Editing a minibinder against a Bacillus ArpU family regulator

A tryptophan stood out on one helix of our target, a phage transcriptional regulator of the ArpU family from Bacillus. Around it lay a site made of helices and loops, and facing that site was a minibinder of 70 residues. Every structure and outcome here came from computation, and none from measurement.

The target sequence: MLKCAEVFMNMELDIDVPVVNMEETKKNVLKALKKYRLCQNSLSKEDKKRIISMVENGDYQSIEHTEEFKQCAFMWKVEDAVSHLNFIEKQIIQDGYMTADKHNWVKMSQKLNLSKTPYYEKRDKAFERLAKMLKIVVYY

The starting binder: MKKEISEEQLLGVFGQMFNAKFELEEVPKDNPKERKKLKKSLRKKIKVVTKDFKNPGIKNLGKSILKAIQ

In silico complex, binder last:
């Protein structure tokens, strides 16, 4: 009885969750994080501040088609997704991938007190969660 | 009403809403199934965030987008 119920529940979970292609999904996440860094480098603090102010005042119709606005909106979307990660995952993504001075795994492992294998396991989990939130998951 | 939503949360919601609008605008007109799917998803997201945050900026952006995608 219990064994049958456990197997049945596992089968239902498998049916409800498509198989993720992690290799291709990681490529999409890396592309998104690279785009984030490029947007960050192309926008001045003054541009970002001005755009935020205009949006908060309801003045976005005049600027929403501009490249600068679209870059800001993309950055906000990525930052929002990252904000939903747990502390360790957030640190890995922010310091390892979202700044120009990217921390390699050695520096990150020392900062977070993680060995190599746990570091990459947490990173890959963070990538999967980001991909789901950004809707860039690849399935088989 | 003030201090109910942080600036980071507000910009995150705006980022989601604007990028969903941009995605819809990029779908070719000869793909009406995908356009209909994205419109439905966007309308649902607007309804949820407007109700959840009760923020005038989110409400006004939601109204503007709904009008634009009619």
């Amino acid at each position: 009885m219990l064994k049958c119920a456990e197997v049945f529940m596992n089968m239902e979970l498998d049916i409800d969750v498509p198989v993720v292609n992690m290799e291709e999904t990681k490529k999409n996440v890396l592309k998104a994080l690279k785009k984030y860094r490029l947007c960050q480098n192309s926008l001045s603090k003054e541009d970002k501040k001005r755009i935020i102010s205009m949006v908060e005042n309801g003045d976005y119709q005049s600027i929403e088609h501009t490249e600068e606005f679209k870059q800001c909106a993309f950055m906000w979307k990525v930052e929002d997704a990252v904000s939903h990660l747990n502390f360790i995952e957030k640190q890995i993504i922010q310091d390892g991938y979202m700044t120009a001075d990217k921390h390699n795994w050695v520096k990150m492992s020392q900062k977070l007190n993680l060995s190599k294998t746990p570091y990459y396991e947490k990173r890959d989990k963070a990538f999967e969660r980001l991909a789901k939130m950004l809707k860039i998951v690849v399935y088989y | 009403m003030k201090k109910e939503i942080s600036e980071e949360q507000l910009l995150g919601v705006f980022g989601q809403m604007f990028n969903a609008k941009f995605e819809l605008e990029e779908v070719p007109k000869d793909n009406p199934k995908e356009r209909k799917k994205l419109k439905k998803s966007l309308r649902k997201k607007i309804k949820v965030v407007t109700k959840d945050f009760k923020n005038p900026g989110i409400k006004n952006l939601g109204k503007s987008i709904l009008k634009a995608i009619q």

The binder met the target through its first and third helices. A script chose the edits, and each candidate was compared with the best design so far, which I will call the template.

We began with L10A, in the binder's first helix, where the leucine only grazed the target's E56. Versus the template, L10A was predicted to bind worse. The alanine made no lasting contact, and the hydrogen bond from binder S64 to target Q61 disappeared. The leucine may have helped position its neighbours, since its own faint contact hardly explained the loss.

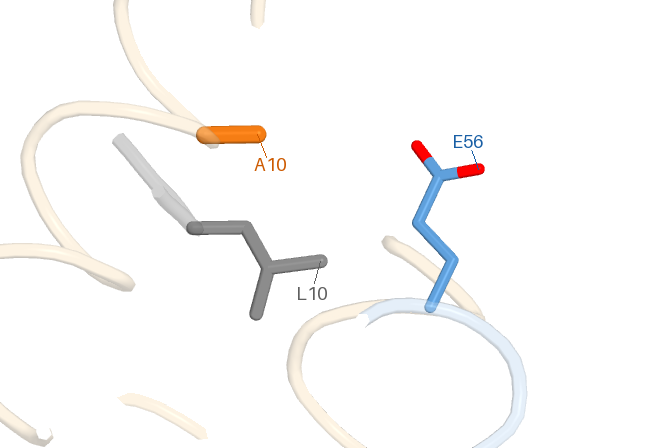
L10A beside target E56, with the old side chain in gray, the new one in orange and the target in blue. Throughout, dashed lines are the polar contacts of just the one model drawn; the discussion ignores those that don't recur across predictions.

Next came L61P, in the third helix, where the leucine rested against the target's loop residue Y60. Compared with the template, this edit produced far looser predicted binding. The candidate could not be placed reliably on the target. Proline lacks the backbone hydrogen that a helix uses, so it probably distorted the helix as well as removing a nonpolar contact.

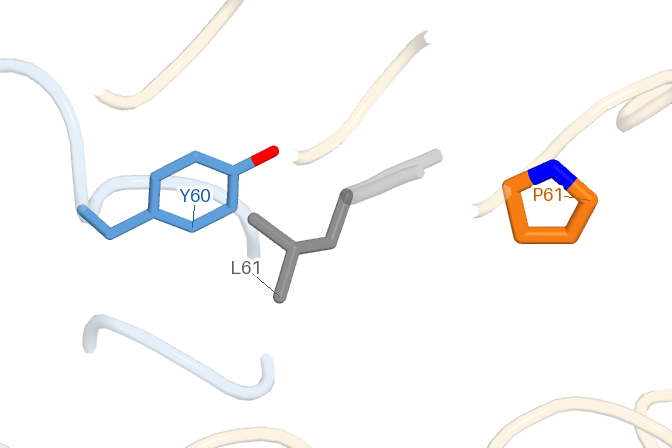
L61P laid onto the earlier design's pose, with target Y60.

L11D changed a first-helix leucine that nestled against the target's I52 and W76. When it was introduced, the modelled complex was far weaker. No dependable arrangement of the two chains emerged. The likely reason was that aspartate offered a short, charged side chain to a greasy patch, where shedding its water would be costly.

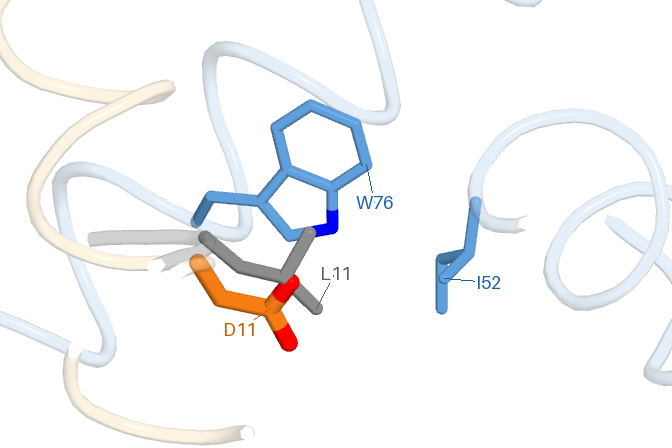
L11D laid onto the earlier design's pose, with target I52 and W76.

S64N edited a third-helix serine that lay against target Y60 and hydrogen-bonded to Q61. This candidate was predicted to bind better than the template. The asparagine exchanged those contacts for a hydrogen bond to Y60, perhaps because its longer amide side chain reached the loop more comfortably. S64N was carried forward into the template.

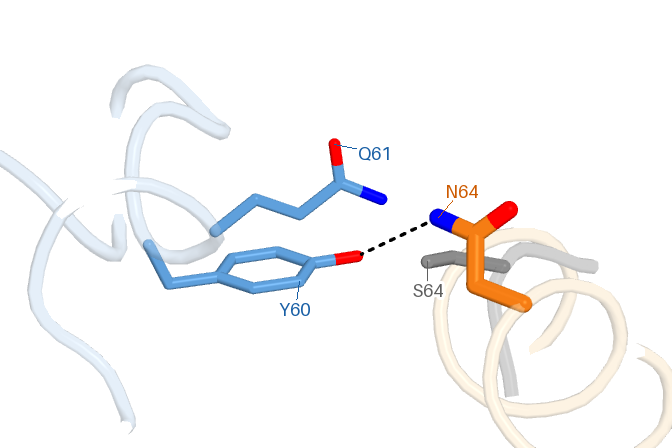
S64N with target Y60 and Q61.

Back in the first helix, F14Q replaced a phenylalanine that leaned on the target's V55. Set against the new template, it produced much looser computed binding. The glutamine only brushed V55 and W76, and the binder shifted, bringing its F18 onto V55. A polar amide was presumably a poor substitute for a broad ring on this nonpolar surface.

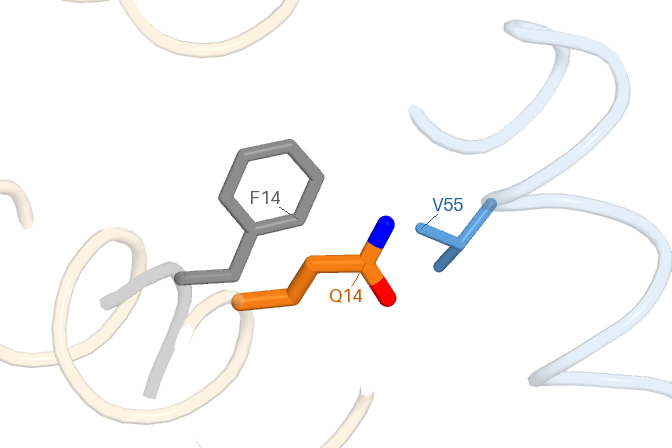
F14Q with target V55.

Two residues along, Q16T changed a glutamine that hydrogen-bonded to the target's D80. With threonine in place, the predicted complex was far weaker. The new residue made only glancing contact with target K77 and D80. Threonine can donate a hydrogen bond too, but it was probably too short to deliver one here.

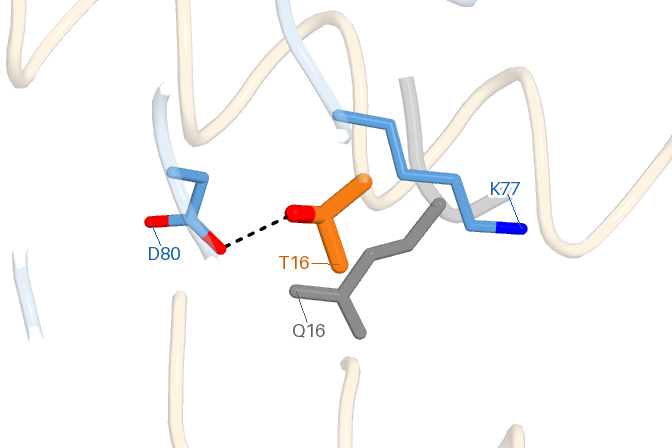
Q16T with target K77 and D80.

N19V replaced a first-helix asparagine that hydrogen-bonded to the backbone of target A73 and lay against K77. Relative to the template, it was expected to bind worse. Valine touched both residues, but its side chain could not make the hydrogen bond. Elsewhere, binder F18 reached target V55, binder E23 formed a salt bridge with K77, and binder E25 hydrogen-bonded to target H65, while binder N64 lost its bond to Y60. The gains apparently did not repay the loss of a well-placed bond to the target's backbone.

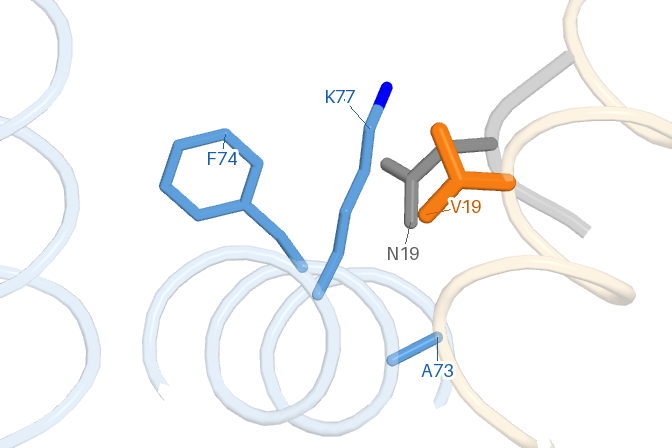
N19V with target A73, F74 and K77.

F14K returned to the binder's phenylalanine on target V55. In comparison with the template, it gave far looser predicted binding, and the binder had no trustworthy placement. As with glutamine, a polar end, now carrying a charge, probably suited the nonpolar surface badly.

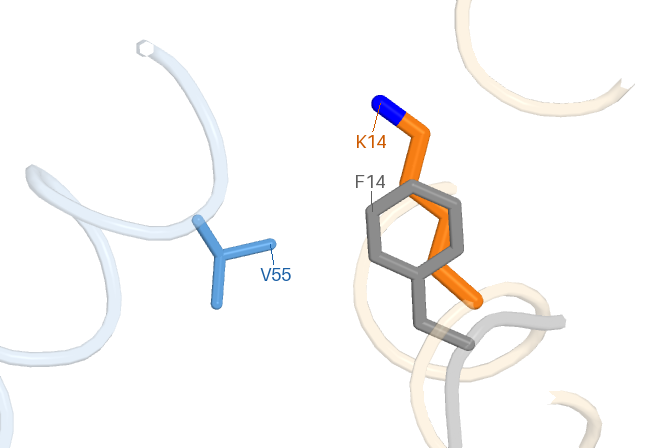
F14K laid onto the earlier design's pose, with target V55.

L11S revisited the binder's leucine against target I52 and W76. Once serine was introduced, the computed complex was much weaker. Its geometry was too uncertain for us to read contacts. Serine is uncharged, which suggested that aspartate's trouble had gone beyond charge and that this position needed nonpolar bulk.

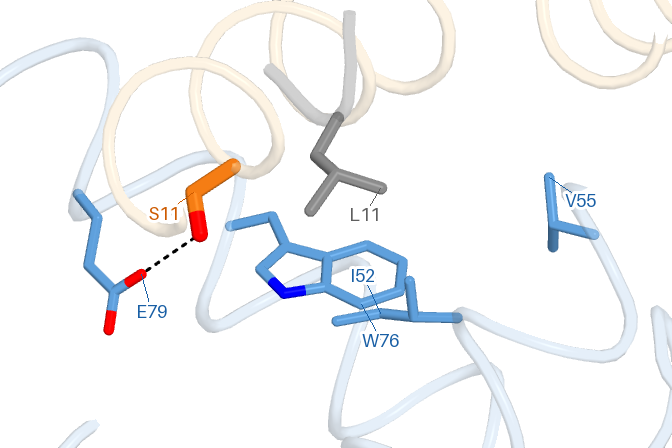
L11S with target I52, V55, W76 and E79.

F14I put isoleucine in place of the binder's ring on target V55. Versus the template, it was predicted to bind worse, though the drop was smaller than with glutamine or lysine. Isoleucine contacted target I52, V55 and W76, but the binder moved. Its E7 left the like-charged target E56 for K49 and I52, and its E8 formed a salt bridge with target K48. Meanwhile binder Q16 lost its bond to D80, and binder F18 came off Y60. Nonpolar character seemed to help, but the ring's shape may have been needed to seat the helix.

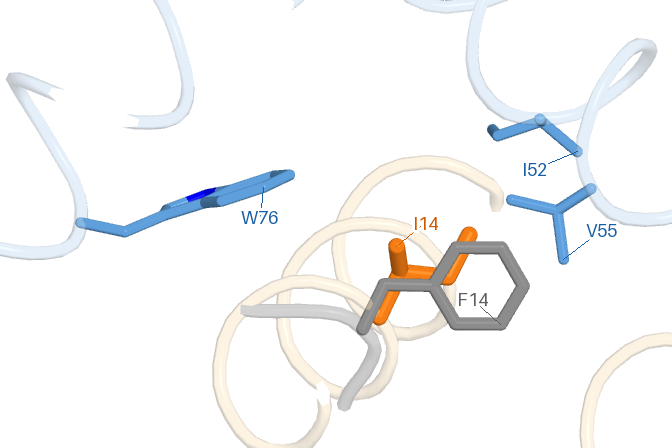
F14I with target I52, V55 and W76, the old binder laid onto the new pose.

L61Y exchanged the third-helix leucine on target Y60 for a tyrosine. Compared with the template, it produced far looser modelled binding. Yet the tyrosine touched target V55, Y60, E64 and F69, with a hydrogen bond to E64 and a backbone hydrogen bond to Y60. The binder shifted, and its E7, E8, Q16 and F18 gained and lost the same contacts as with F14I. The larger ring probably won its own contacts at the expense of the overall fit.

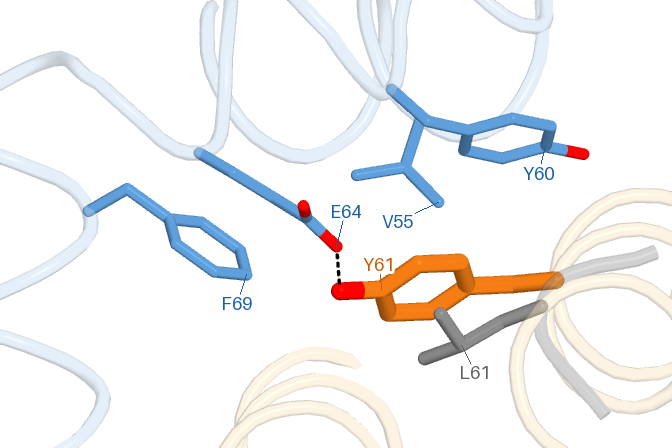
L61Y with target V55, Y60, E64 and F69, the old binder laid onto the new pose.

L61K offered lysine in place of that same leucine on Y60. When it went in, the predicted complex was far weaker. Lysine still lay against Y60, but binder N64 lost its hydrogen bond to that residue. These changes only partly explained so large a drop, and the cost of partly burying a charge may have added to it. Together with proline and tyrosine, lysine pointed to a need for a medium-sized, nonpolar residue that suits a helix.

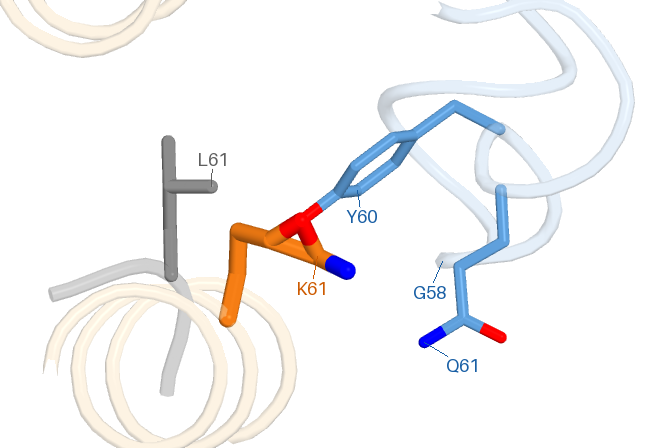
L61K with target G58, Y60 and Q61.

G57V added a side chain to a third-helix glycine that had no consistent contact with the target. This candidate was computed to bind better than the template. The valine settled against target E56, as did binder F14, while binder F18 reached V55 and binder E25 hydrogen-bonded to H65. Binder E7 no longer sat near the negative charge of E56, although binder N64 lost its bond to Y60. Filling a gap and easing a repulsion may both have helped. G57V joined S64N in the template.

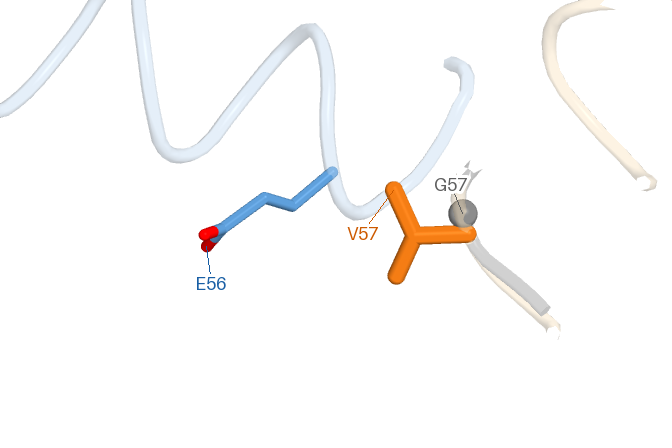
G57V with target E56, the old binder laid onto the new pose.

L11D was then tried on this template, where the leucine still sat against target I52 and W76. The edit produced far looser predicted binding than the template showed. This time the aspartate formed a salt bridge with target K48 and a hydrogen bond to W76, but it also lay near the target's negatively charged E79. The polar partners apparently could not replace the nonpolar packing, in keeping with both earlier candidates at this position.

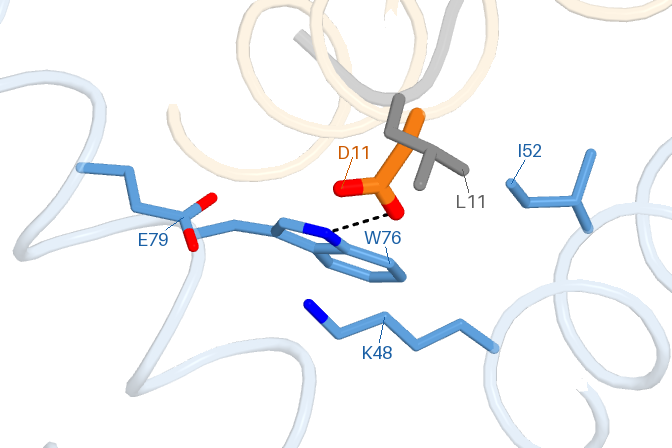
L11D with target K48, I52, W76 and E79, the old binder laid onto the new pose.

E8M changed a glutamate early in the first helix that rested on the target's S83. With methionine introduced, the modelled complex was about as tight as before, and the template stayed as it was. Methionine only skimmed S83, so this contact at the edge of the site probably contributed little.

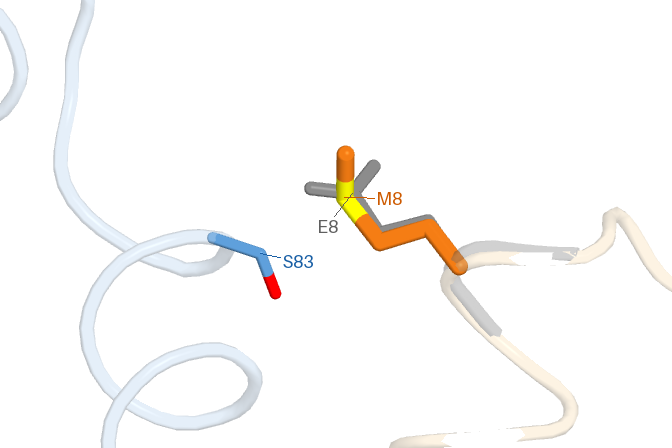
E8M with target S83.

K21H replaced a first-helix lysine that formed a salt bridge with the target's loop residue E64. Versus the template, it was predicted to bind far worse. No convincing placement of the binder emerged. Histidine is shorter and mostly uncharged at neutral pH, so it probably could not sustain the salt bridge.

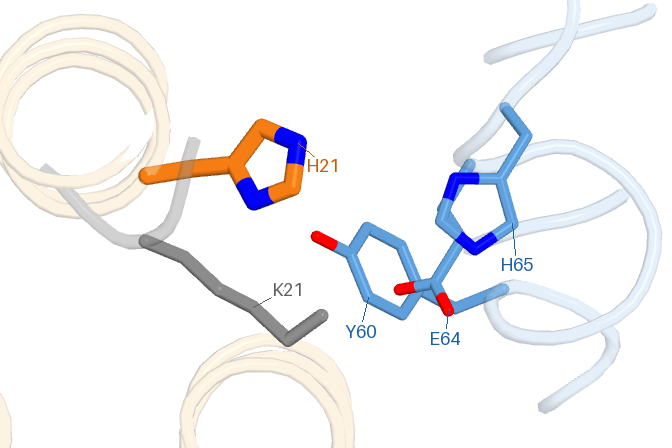
K21H with target Y60, E64 and H65.

The best design overall therefore carried S64N and G57V. It was predicted to bind far better than the starting binder, and its interface was modelled with confidence.

The final binder: MKKEISEEQLLGVFGQMFNAKFELEEVPKDNPKERKKLKKSLRKKIKVVTKDFKNPVIKNLGKNILKAIQ

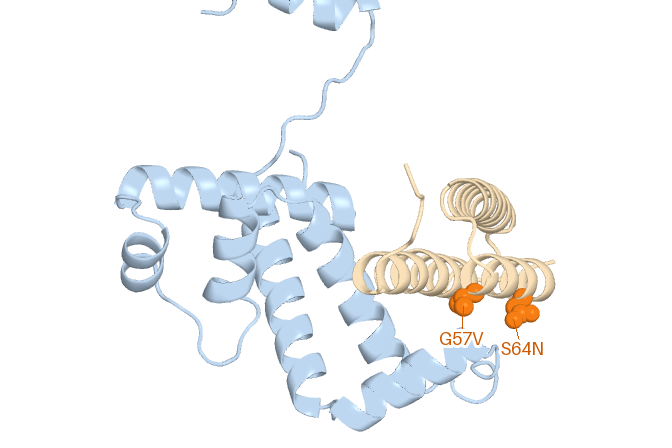
The whole final complex, with the target in pale blue, the binder in pale orange and the side chains from S64N and G57V as orange spheres.

So what did this target want from a binder? The predictions favored a nonpolar core of well-fitted side chains: leucine at binder position 11 against target I52 and W76, phenylalanine at 14 against V55, E56 and W76, and leucine at 61 against V55 and Y60. The binder's F18 and F22 extended that surface over target F69, though neither was edited.

Around the core, they favored polar side chains with enough reach for their partners: binder Q16 for target D80, binder N19 for the backbone of A73, and binder K21 for E64. They also preferred valine to glycine at binder position 57, leucine to alanine at 10, and asparagine to serine at 64, although that asparagine's hydrogen bond did not persist in the final model. Position 8 accepted either glutamate or methionine.

The predictions argued against polar or charged residues in the core, proline or tyrosine at position 61, and edits that gave up the polar bonds at 16, 19 and 21. They favored keeping the whole binder seated over adding contacts that displaced it.